The starting design was a 118-residue nanobody, modelled against a PucR C-terminal helix-turn-helix domain-containing protein from Selenomonas ruminantium. All structures and binding outcomes described here were computed, not measured.

Target sequence: MSLGRFHHPENGITCYEDLGVLKLLSHIRIEELDDFVQETLGPLVAYDDANKTDYLRTLEIYFQENESLPKAAERMFIHANTLRNRLKKIQDVLGVDLNRADRRVRFYVACQALRIIQHP

Starting nanobody: QVQLQESGGGLVQPGGSLRLSCAASGSISNINTMGWYRQVPGKERELVATITSDGLTDFADSARGRFTISRGNAKNTVYLQMNNLKPEDTAVYYCWSLYRYGPLRVTWGQGTQVTVSS

A model of the two together, with the target as the first chain:
Amino acid sequence: MSLGRFHHPENGITCYEDLGVLKLLSHIRIEELDDFVQETLGPLVAYDDANKTDYLRTLEIYFQENESLPKAAERMFIHANTLRNRLKKIQDVLGVDLNRADRRVRFYVACQALRIIQHP
Amino acid sequence: QVQLQESGGGLVQPGGSLRLSCAASGSISNINTMGWYRQVPGKERELVATITSDGLTDFADSARGRFTISRGNAKNTVYLQMNNLKPEDTAVYYCWSLYRYGPLRVTWGQGTQVTVSS
Repeated sequence: MSLGRFHHPENGITCYEDLGVLKLLSHIRIEELDDFVQETLGPLVAYDDANKTDYLRTLEIYFQENESLPKAAERMFIHANTLRNRLKKIQDVLGVDLNRADRRVRFYVACQALRIIQHP
Repeated sequence: QVQLQESGGGLVQPGGSLRLSCAASGSISNINTMGWYRQVPGKERELVATITSDGLTDFADSARGRFTISRGNAKNTVYLQMNNLKPEDTAVYYCWSLYRYGPLRVTWGQGTQVTVSS
């Protein structure tokens, strides 16, 4: 059983307690959130649209599963090796090394900002 | 909603230059990022350059140093200046835009052919 938080309260935990980053981001002007999302994720969004891939969704699920390859792959109904290859491709598209913590945090925060923009 | 029209493609010799233009029309207040992708037949469409409404730019490694991207005063036209062109730059160049707020919807132009050949 995966422990979903914001929109998947499988263990009954409330949204605000688990969404400290989202609470902080909700106080930022939507224009600033949009600029950050555009700069950080825009290339991946355009890549997915042009090449009919779902790499943005892959990245979102990966972070929702706490960067667990097995759990994210299971949730996506794909083999772990397939997910590993997608993450490598995502890094190439974004020009980033996701082994660096500061980069993972940036992209994690961008995914959270995107959730706020899409559900204002 | 937003329509994009490219221009400026053509045939050029190696080492030459071209300037591509992309004009956005329609609901242009809804877009933030604009930019260029390119596609060689049979290959994936790949990033060339991007520019946000605030003027932040980014480039693929293959373009950095040779290409520049700029945005017109009204922010509805984007230019790609391509210098020192090489045969491997031959592709269809597509303008694209990304909507701000709500769904991240992408709009593409029809494409303009750039051919670098001696």

Numbering runs sequentially along each chain, without an antibody scheme. The nanobody lay across a helical surface, its CDR1 residues Asn32 and Thr33 hydrogen-bonding to the target's Asp34, Asp35 and Gln38. CDR3 spread from target Ile30 to Ala50 and also reached Leu114. In the framework, Tyr37 bonded to the target backbone, and Glu44 formed a salt bridge with target Lys89.

Each mutant was made from, and compared with, the best design so far, called the parent. All edits were in the nanobody.

## Mutant 1: CDR2 and CDR3

With Asp54Asn + Leu98Tyr, computed binding went down. Asn54 removed a like charge near target Asp35 but made no stable contact, while Tyr98 lay against target Gln38 as leucine had. These contacts did not explain the decline.

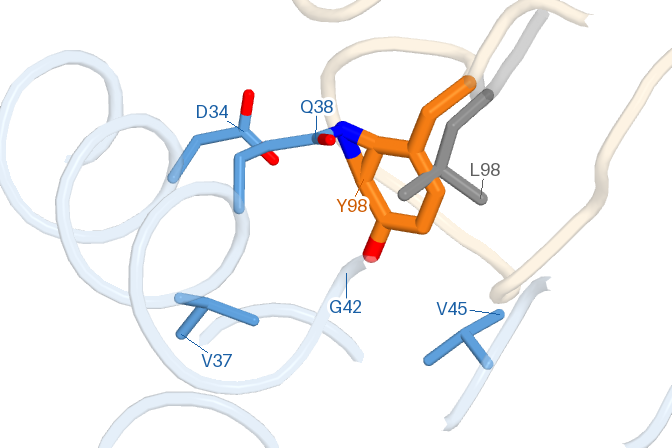
Leu98Tyr near target Gln38, Gly42 and Val45, with the old side chain gray, the new one orange and target residues blue. Each close-up shows one of several predicted models, with close polar atoms joined by dashes; a bond that most other predictions lack is treated as absent in the text.

## Mutant 2: CDR3

Leu98Phe + Val106Ile was predicted to be severely damaging. Leu98 had rested on target Gln38, and Val106 on target Val45 and Asp49. The mutant could not be placed reliably, so crowding by the larger side chains was only a conjecture.

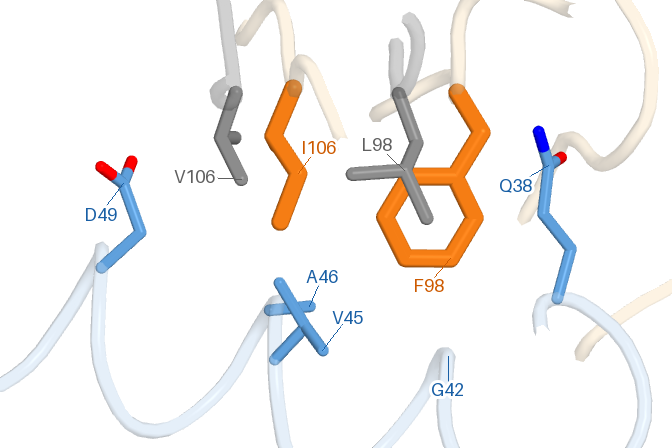
Leu98Phe and Val106Ile with target Gln38, Val45 and Asp49.

## Mutant 3: CDR1

Thr33Ser was predicted to be harmless, but offered no clear gain and was not kept. Serine preserved the hydrogen bond to target Gln38 and added packing and a backbone bond there. Threonine's methyl group appeared dispensable.

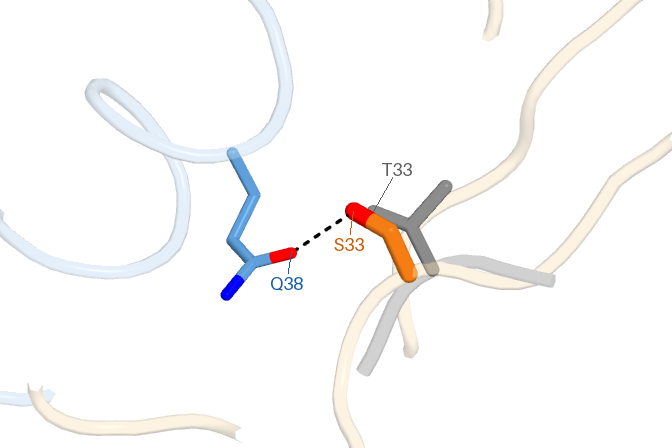
Thr33Ser beside target Gln38.

## Mutant 4: CDR3

Predicted affinity fell steeply with Leu98Phe + Arg100Trp. The edits replaced the leucine on target Gln38 and an arginine that skimmed target Asp34, Asp35 and Gln38. No trustworthy complex emerged. Phe98 was shared with mutant 2, which made it suspect, although it was never tested alone.

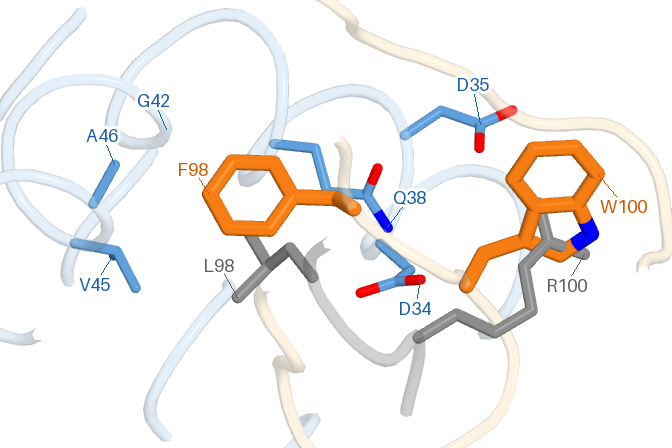
Leu98Phe and Arg100Trp with target Asp34, Asp35 and Gln38.

## Mutant 5: CDR3

The calculation disfavored Leu98Gln + Val106Leu. Both positions kept their partners, target Gln38 for one and Val45 and Asp49 for the other. In CDR1, however, Asn32 traded its bonds to target Asp34 and Asp35 for one to Gln38, and Thr33 lost its own. The cost may thus have been indirect.

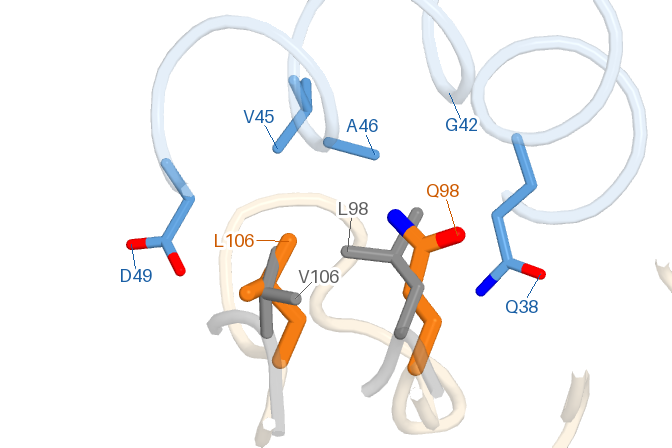
Leu98Gln and Val106Leu with target Gln38, Val45 and Asp49.

## Mutant 6: CDR3

Gly102Arg raised predicted affinity, and this mutant became the parent. Glycine had grazed target Ile117 and Gln118, and arginine only brushed Asp34. The new packing lay elsewhere: Thr33 on target Gln38, Thr52 on Glu39 and Pro103 on Val37. Replacing a flexible glycine may have settled the loop, and positive charge plausibly suited the acidic surface.

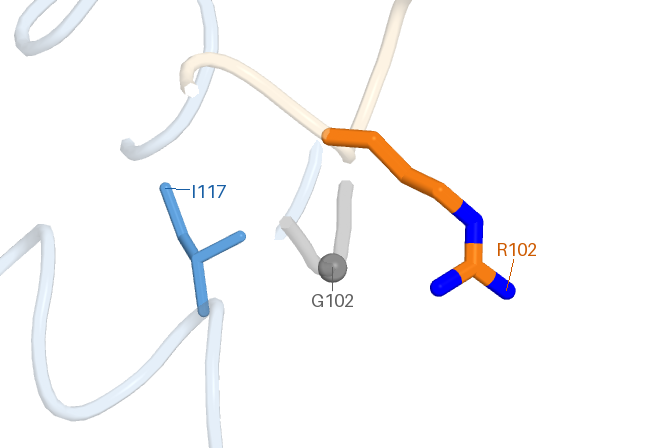
Gly102Arg near target Ile117.

## Mutant 7: CDR3

Computed binding went down sharply for Trp96Phe + Arg100Phe. Trp96 had leaned on target Ala46, and Arg100 had hovered by target Asp34, Asp35 and Gln38. Losing a positive charge there may have mattered, but the mutant's position was too uncertain to tell.

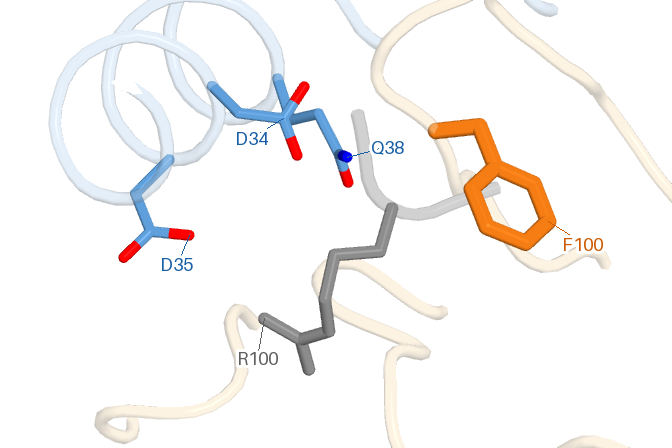
Arg100Phe with target Asp34, Asp35 and Gln38.

## Mutant 8: CDR2

Leu56Arg left predicted affinity essentially unchanged and was not retained. Arginine lay against target Glu39, as leucine had, and added a salt bridge. Exposed ion pairs can yield little, since both partners must shed water, which may have applied here.

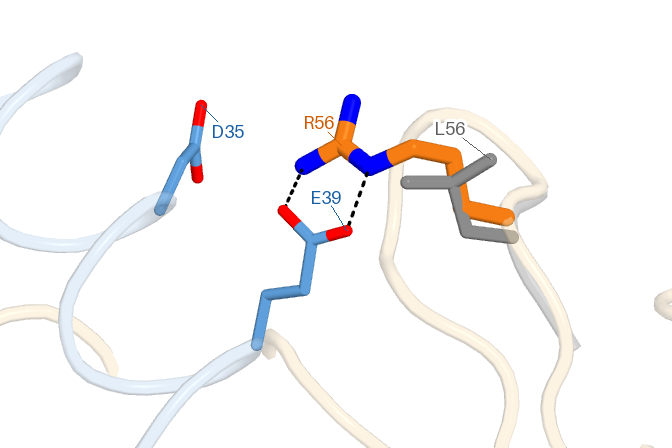
Leu56Arg near target Asp35 and Glu39.

## Mutant 9: CDR3

Tyr101Gly was predicted to be harmful. Tyrosine had covered target Ile30, Glu31 and Asp34 and bonded to Asp34 through its backbone; glycine kept none of this. CDR1 also lost bonds to target Asp34 and Gln38, despite a new salt bridge from Arg100 to target Asp35. The ring probably anchored this end of the interface.

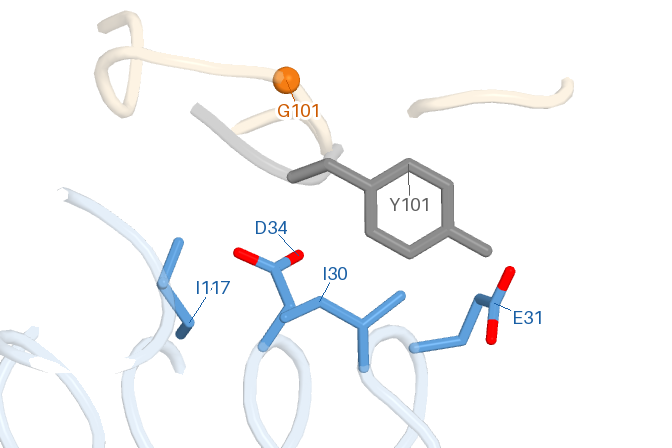
Tyr101Gly with target Ile30, Glu31 and Asp34.

## Mutant 10: CDR2 and CDR3

For Thr52His + Pro103Arg, predicted affinity fell. Histidine kept threonine's contact with target Glu39. Proline had nestled among target Val37, Gln38, Leu114 and Ile117, whereas arginine scarcely reached Gln118, and Tyr101 slipped off target Ile30 and Glu31. A long, charged side chain seemed ill suited to that largely nonpolar patch, though the two edits were not separated.

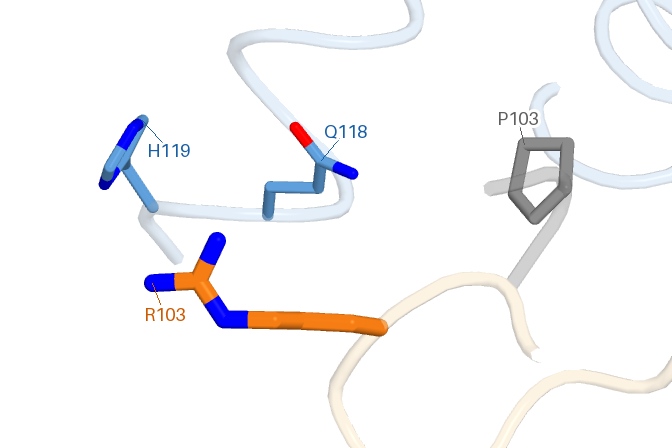
Pro103Arg near target Gln118 and His119, with the old binder laid onto the new pose.

## Mutant 11: CDR1

Thr33Leu was favored by the calculation and carried forward. Leucine gave up the side-chain hydrogen bond to target Gln38, kept the backbone bond and packing, and extended to target Gly42. Glycine leaves a hollow on a helix face, and covering it was apparently worth more than the hydroxyl group.

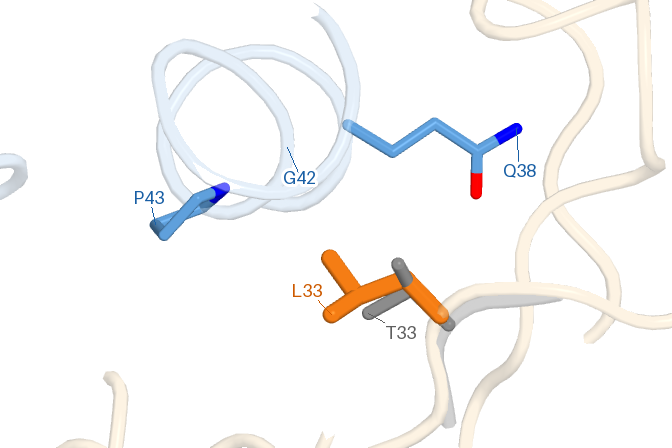
Thr33Leu with target Gln38, Gly42 and Pro43.

## Mutant 12: CDR1

Asn32Lys was predicted to be highly damaging. Asparagine had hydrogen-bonded to target Asp34 and Asp35. Lysine, despite its complementary charge, merely rested on Gln38, and neighboring Leu33 lost its hold on that target residue. The geometry of a short amide seemed to matter more than charge.

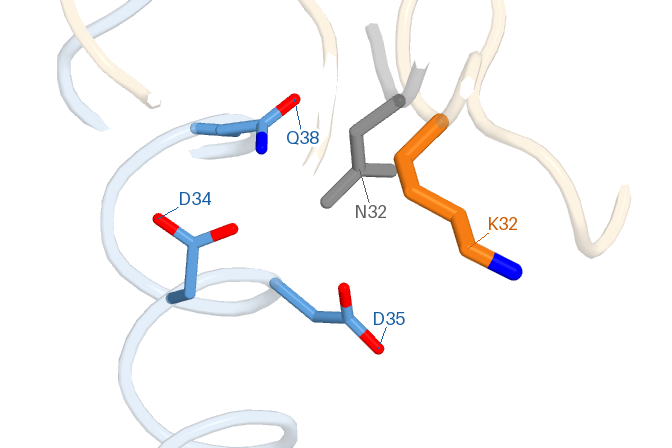
Asn32Lys with target Asp34, Asp35 and Gln38.

## Mutant 13: CDR2

Leu56Arg, now on the parent carrying Leu33, sent computed binding up and was kept. Here leucine had made only glancing contact with target Glu39, so arginine supplied packing as well as a salt bridge. In mutant 8 the packing already existed, which may explain why the same edit fared differently.

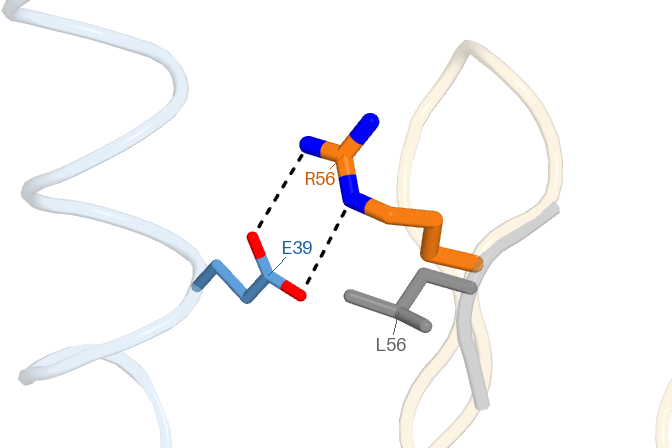
Leu56Arg beside target Glu39.

## Mutant 14: CDR3

With Leu98Val, computed binding went down. Leucine had spanned target Gln38 and Gly42, but the shorter valine reached only Gln38. Trp96 picked up the Gly42 contact, while Asn32 lost its bond to target Asp34. This single edit suggested that leucine's reach was useful.

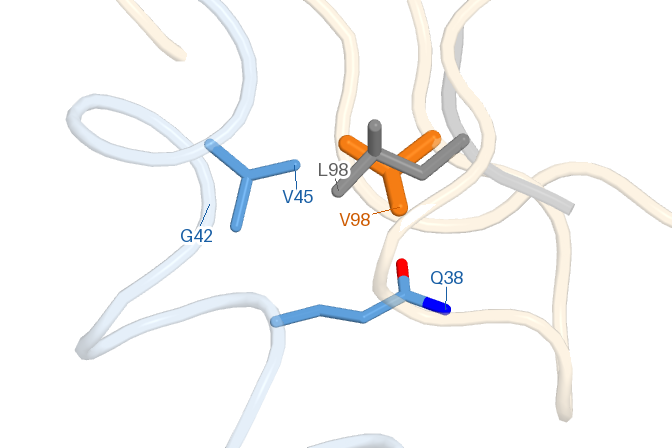
Leu98Val with target Gln38, Gly42 and Val45.

## Mutant 15: CDR3

The calculation strongly disfavored Arg100Phe + Leu104Ile. In this parent Arg100 formed a salt bridge with target Asp35; phenylalanine settled instead on Val37, Gln38 and Leu114. Position 104 moved from target Val45 and Leu114 to Gln118, and Asn32 lost its bonds to both target aspartates. The new nonpolar contacts apparently came at the price of a displaced loop.

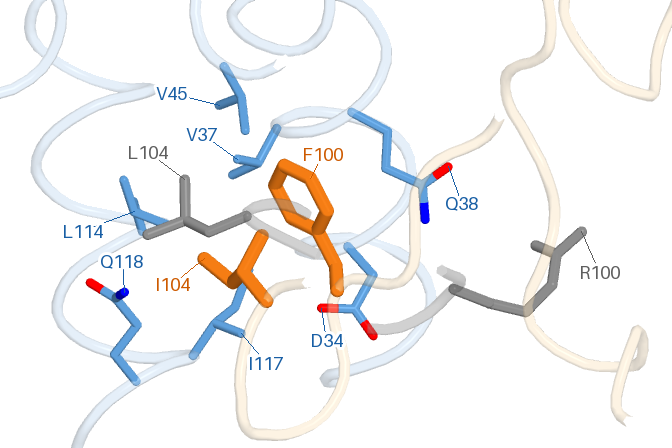
Arg100Phe and Leu104Ile near target Val37, Val45, Leu114 and Gln118, with the old binder laid onto the new pose.

## Mutant 16: CDR2 and CDR3

Arg56Lys + Pro103Ile lowered predicted affinity. Lysine kept the salt bridge to target Glu39 but not the packing. Isoleucine left proline's site for target Gln118, and Tyr99 lost its backbone bond to target Gln38, as in mutant 10. Since charged and nonpolar replacements both left the site, proline's compact ring may have mattered, although each came with a second edit.

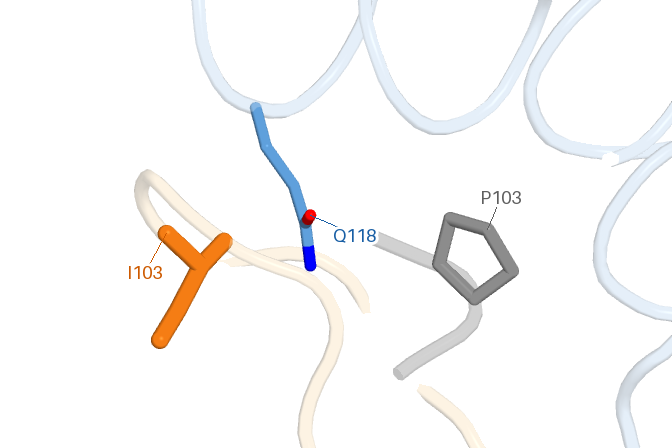
Pro103Ile near target Gln118, with the old binder laid onto the new pose.

## Mutant 17: CDR2

Arg56Tyr was predicted to be harmful. Tyrosine still lay against target Glu39 but could not form the salt bridge, suggesting that charge contributed in this parent.

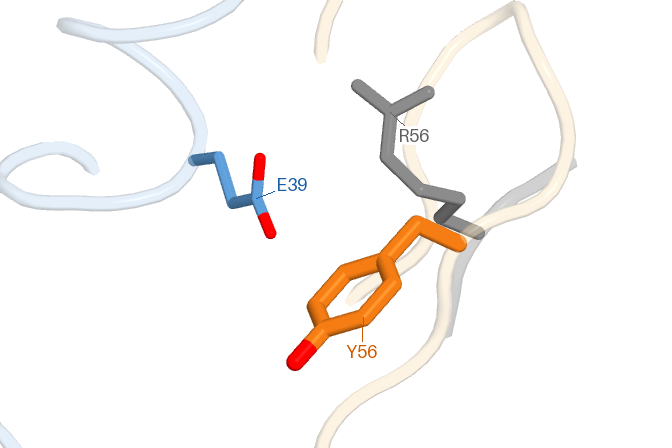
Arg56Tyr beside target Glu39.

## Mutant 18: CDR2

Predicted affinity fell with Thr50Asn. Both side chains hardly touched target Pro43, so the local contacts gave no explanation. Farther away, Leu33 lost target Gly42 and Arg100 lost its salt bridge to target Asp35, hinting at a shift in fit.

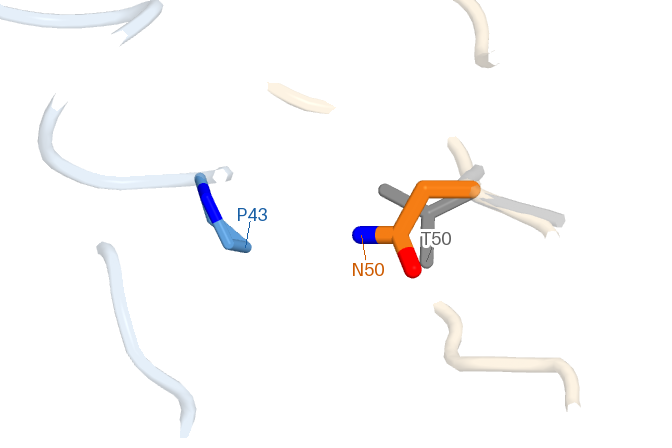
Thr50Asn near target Pro43.

## Mutant 19: CDR2 and CDR3

Asp58Asn + Trp96Gly was predicted to be advantageous, and both edits were kept. Aspartate had made no lasting contact, whereas neutral asparagine bonded to the backbone of target Glu39 and rested on Pro43. Unlike a carboxylate, an amide can donate a hydrogen bond to a backbone carbonyl. Gly96 gave up tryptophan's contact with target Ala46, and Arg100 lost its salt bridge, but Leu98 gained target Val45. The edits' separate contributions remained unknown.

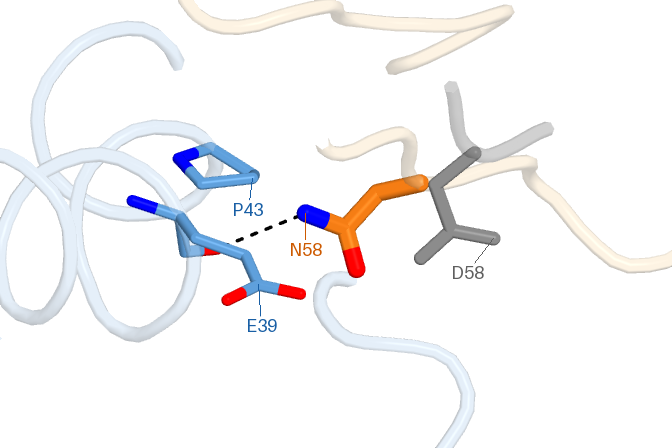
Asp58Asn with target Glu39 and Pro43.

## What the predictions favored

Mutant 19 was the best design overall, carrying Thr33Leu + Leu56Arg + Asp58Asn + Trp96Gly + Gly102Arg. Its predicted affinity was far above that of the starting design, and its interface was modelled with confidence.

Final nanobody: QVQLQESGGGLVQPGGSLRLSCAASGSISNINLMGWYRQVPGKERELVATITSDGRTNFADSARGRFTISRGNAKNTVYLQMNNLKPEDTAVYYCGSLYRYRPLRVTWGQGTQVTVSS

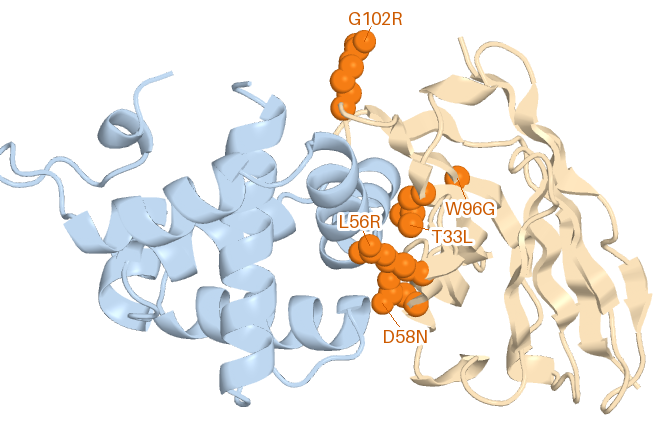
The whole final complex, with the target pale blue, the binder pale orange and side chains that differ from the start as orange spheres.

Along the target's acidic stretch, the predictions favored a short amide at binder position 32 for Asp34 and Asp35, an arginine at 56 for Glu39, and an aromatic ring at 101 over Ile30, Glu31 and Asp34. Target Gln38 was the hub, held by backbone bonds from binder positions 33 and 99. Leucines at 33 and 98 suited the surface around target Gly42, and Pro103 fitted against target Val37 and Leu114. Arginine was preferred to glycine at 102, probably indirectly, and Asn58 was favored together with Gly96. The framework's Tyr37, Glu44 and Arg45, along with Trp108, held the far end but were never varied.

The calculations argued against lysine at 32, asparagine at 50, tyrosine at 56, valine at 98 and glycine at 101. Aromatics at 98 or 100 and replacements of Pro103 also fared poorly, though only in paired edits. Above all, they discouraged changes that disturbed the bonds from binder Asn32 to the target's aspartates, even when new contacts appeared elsewhere.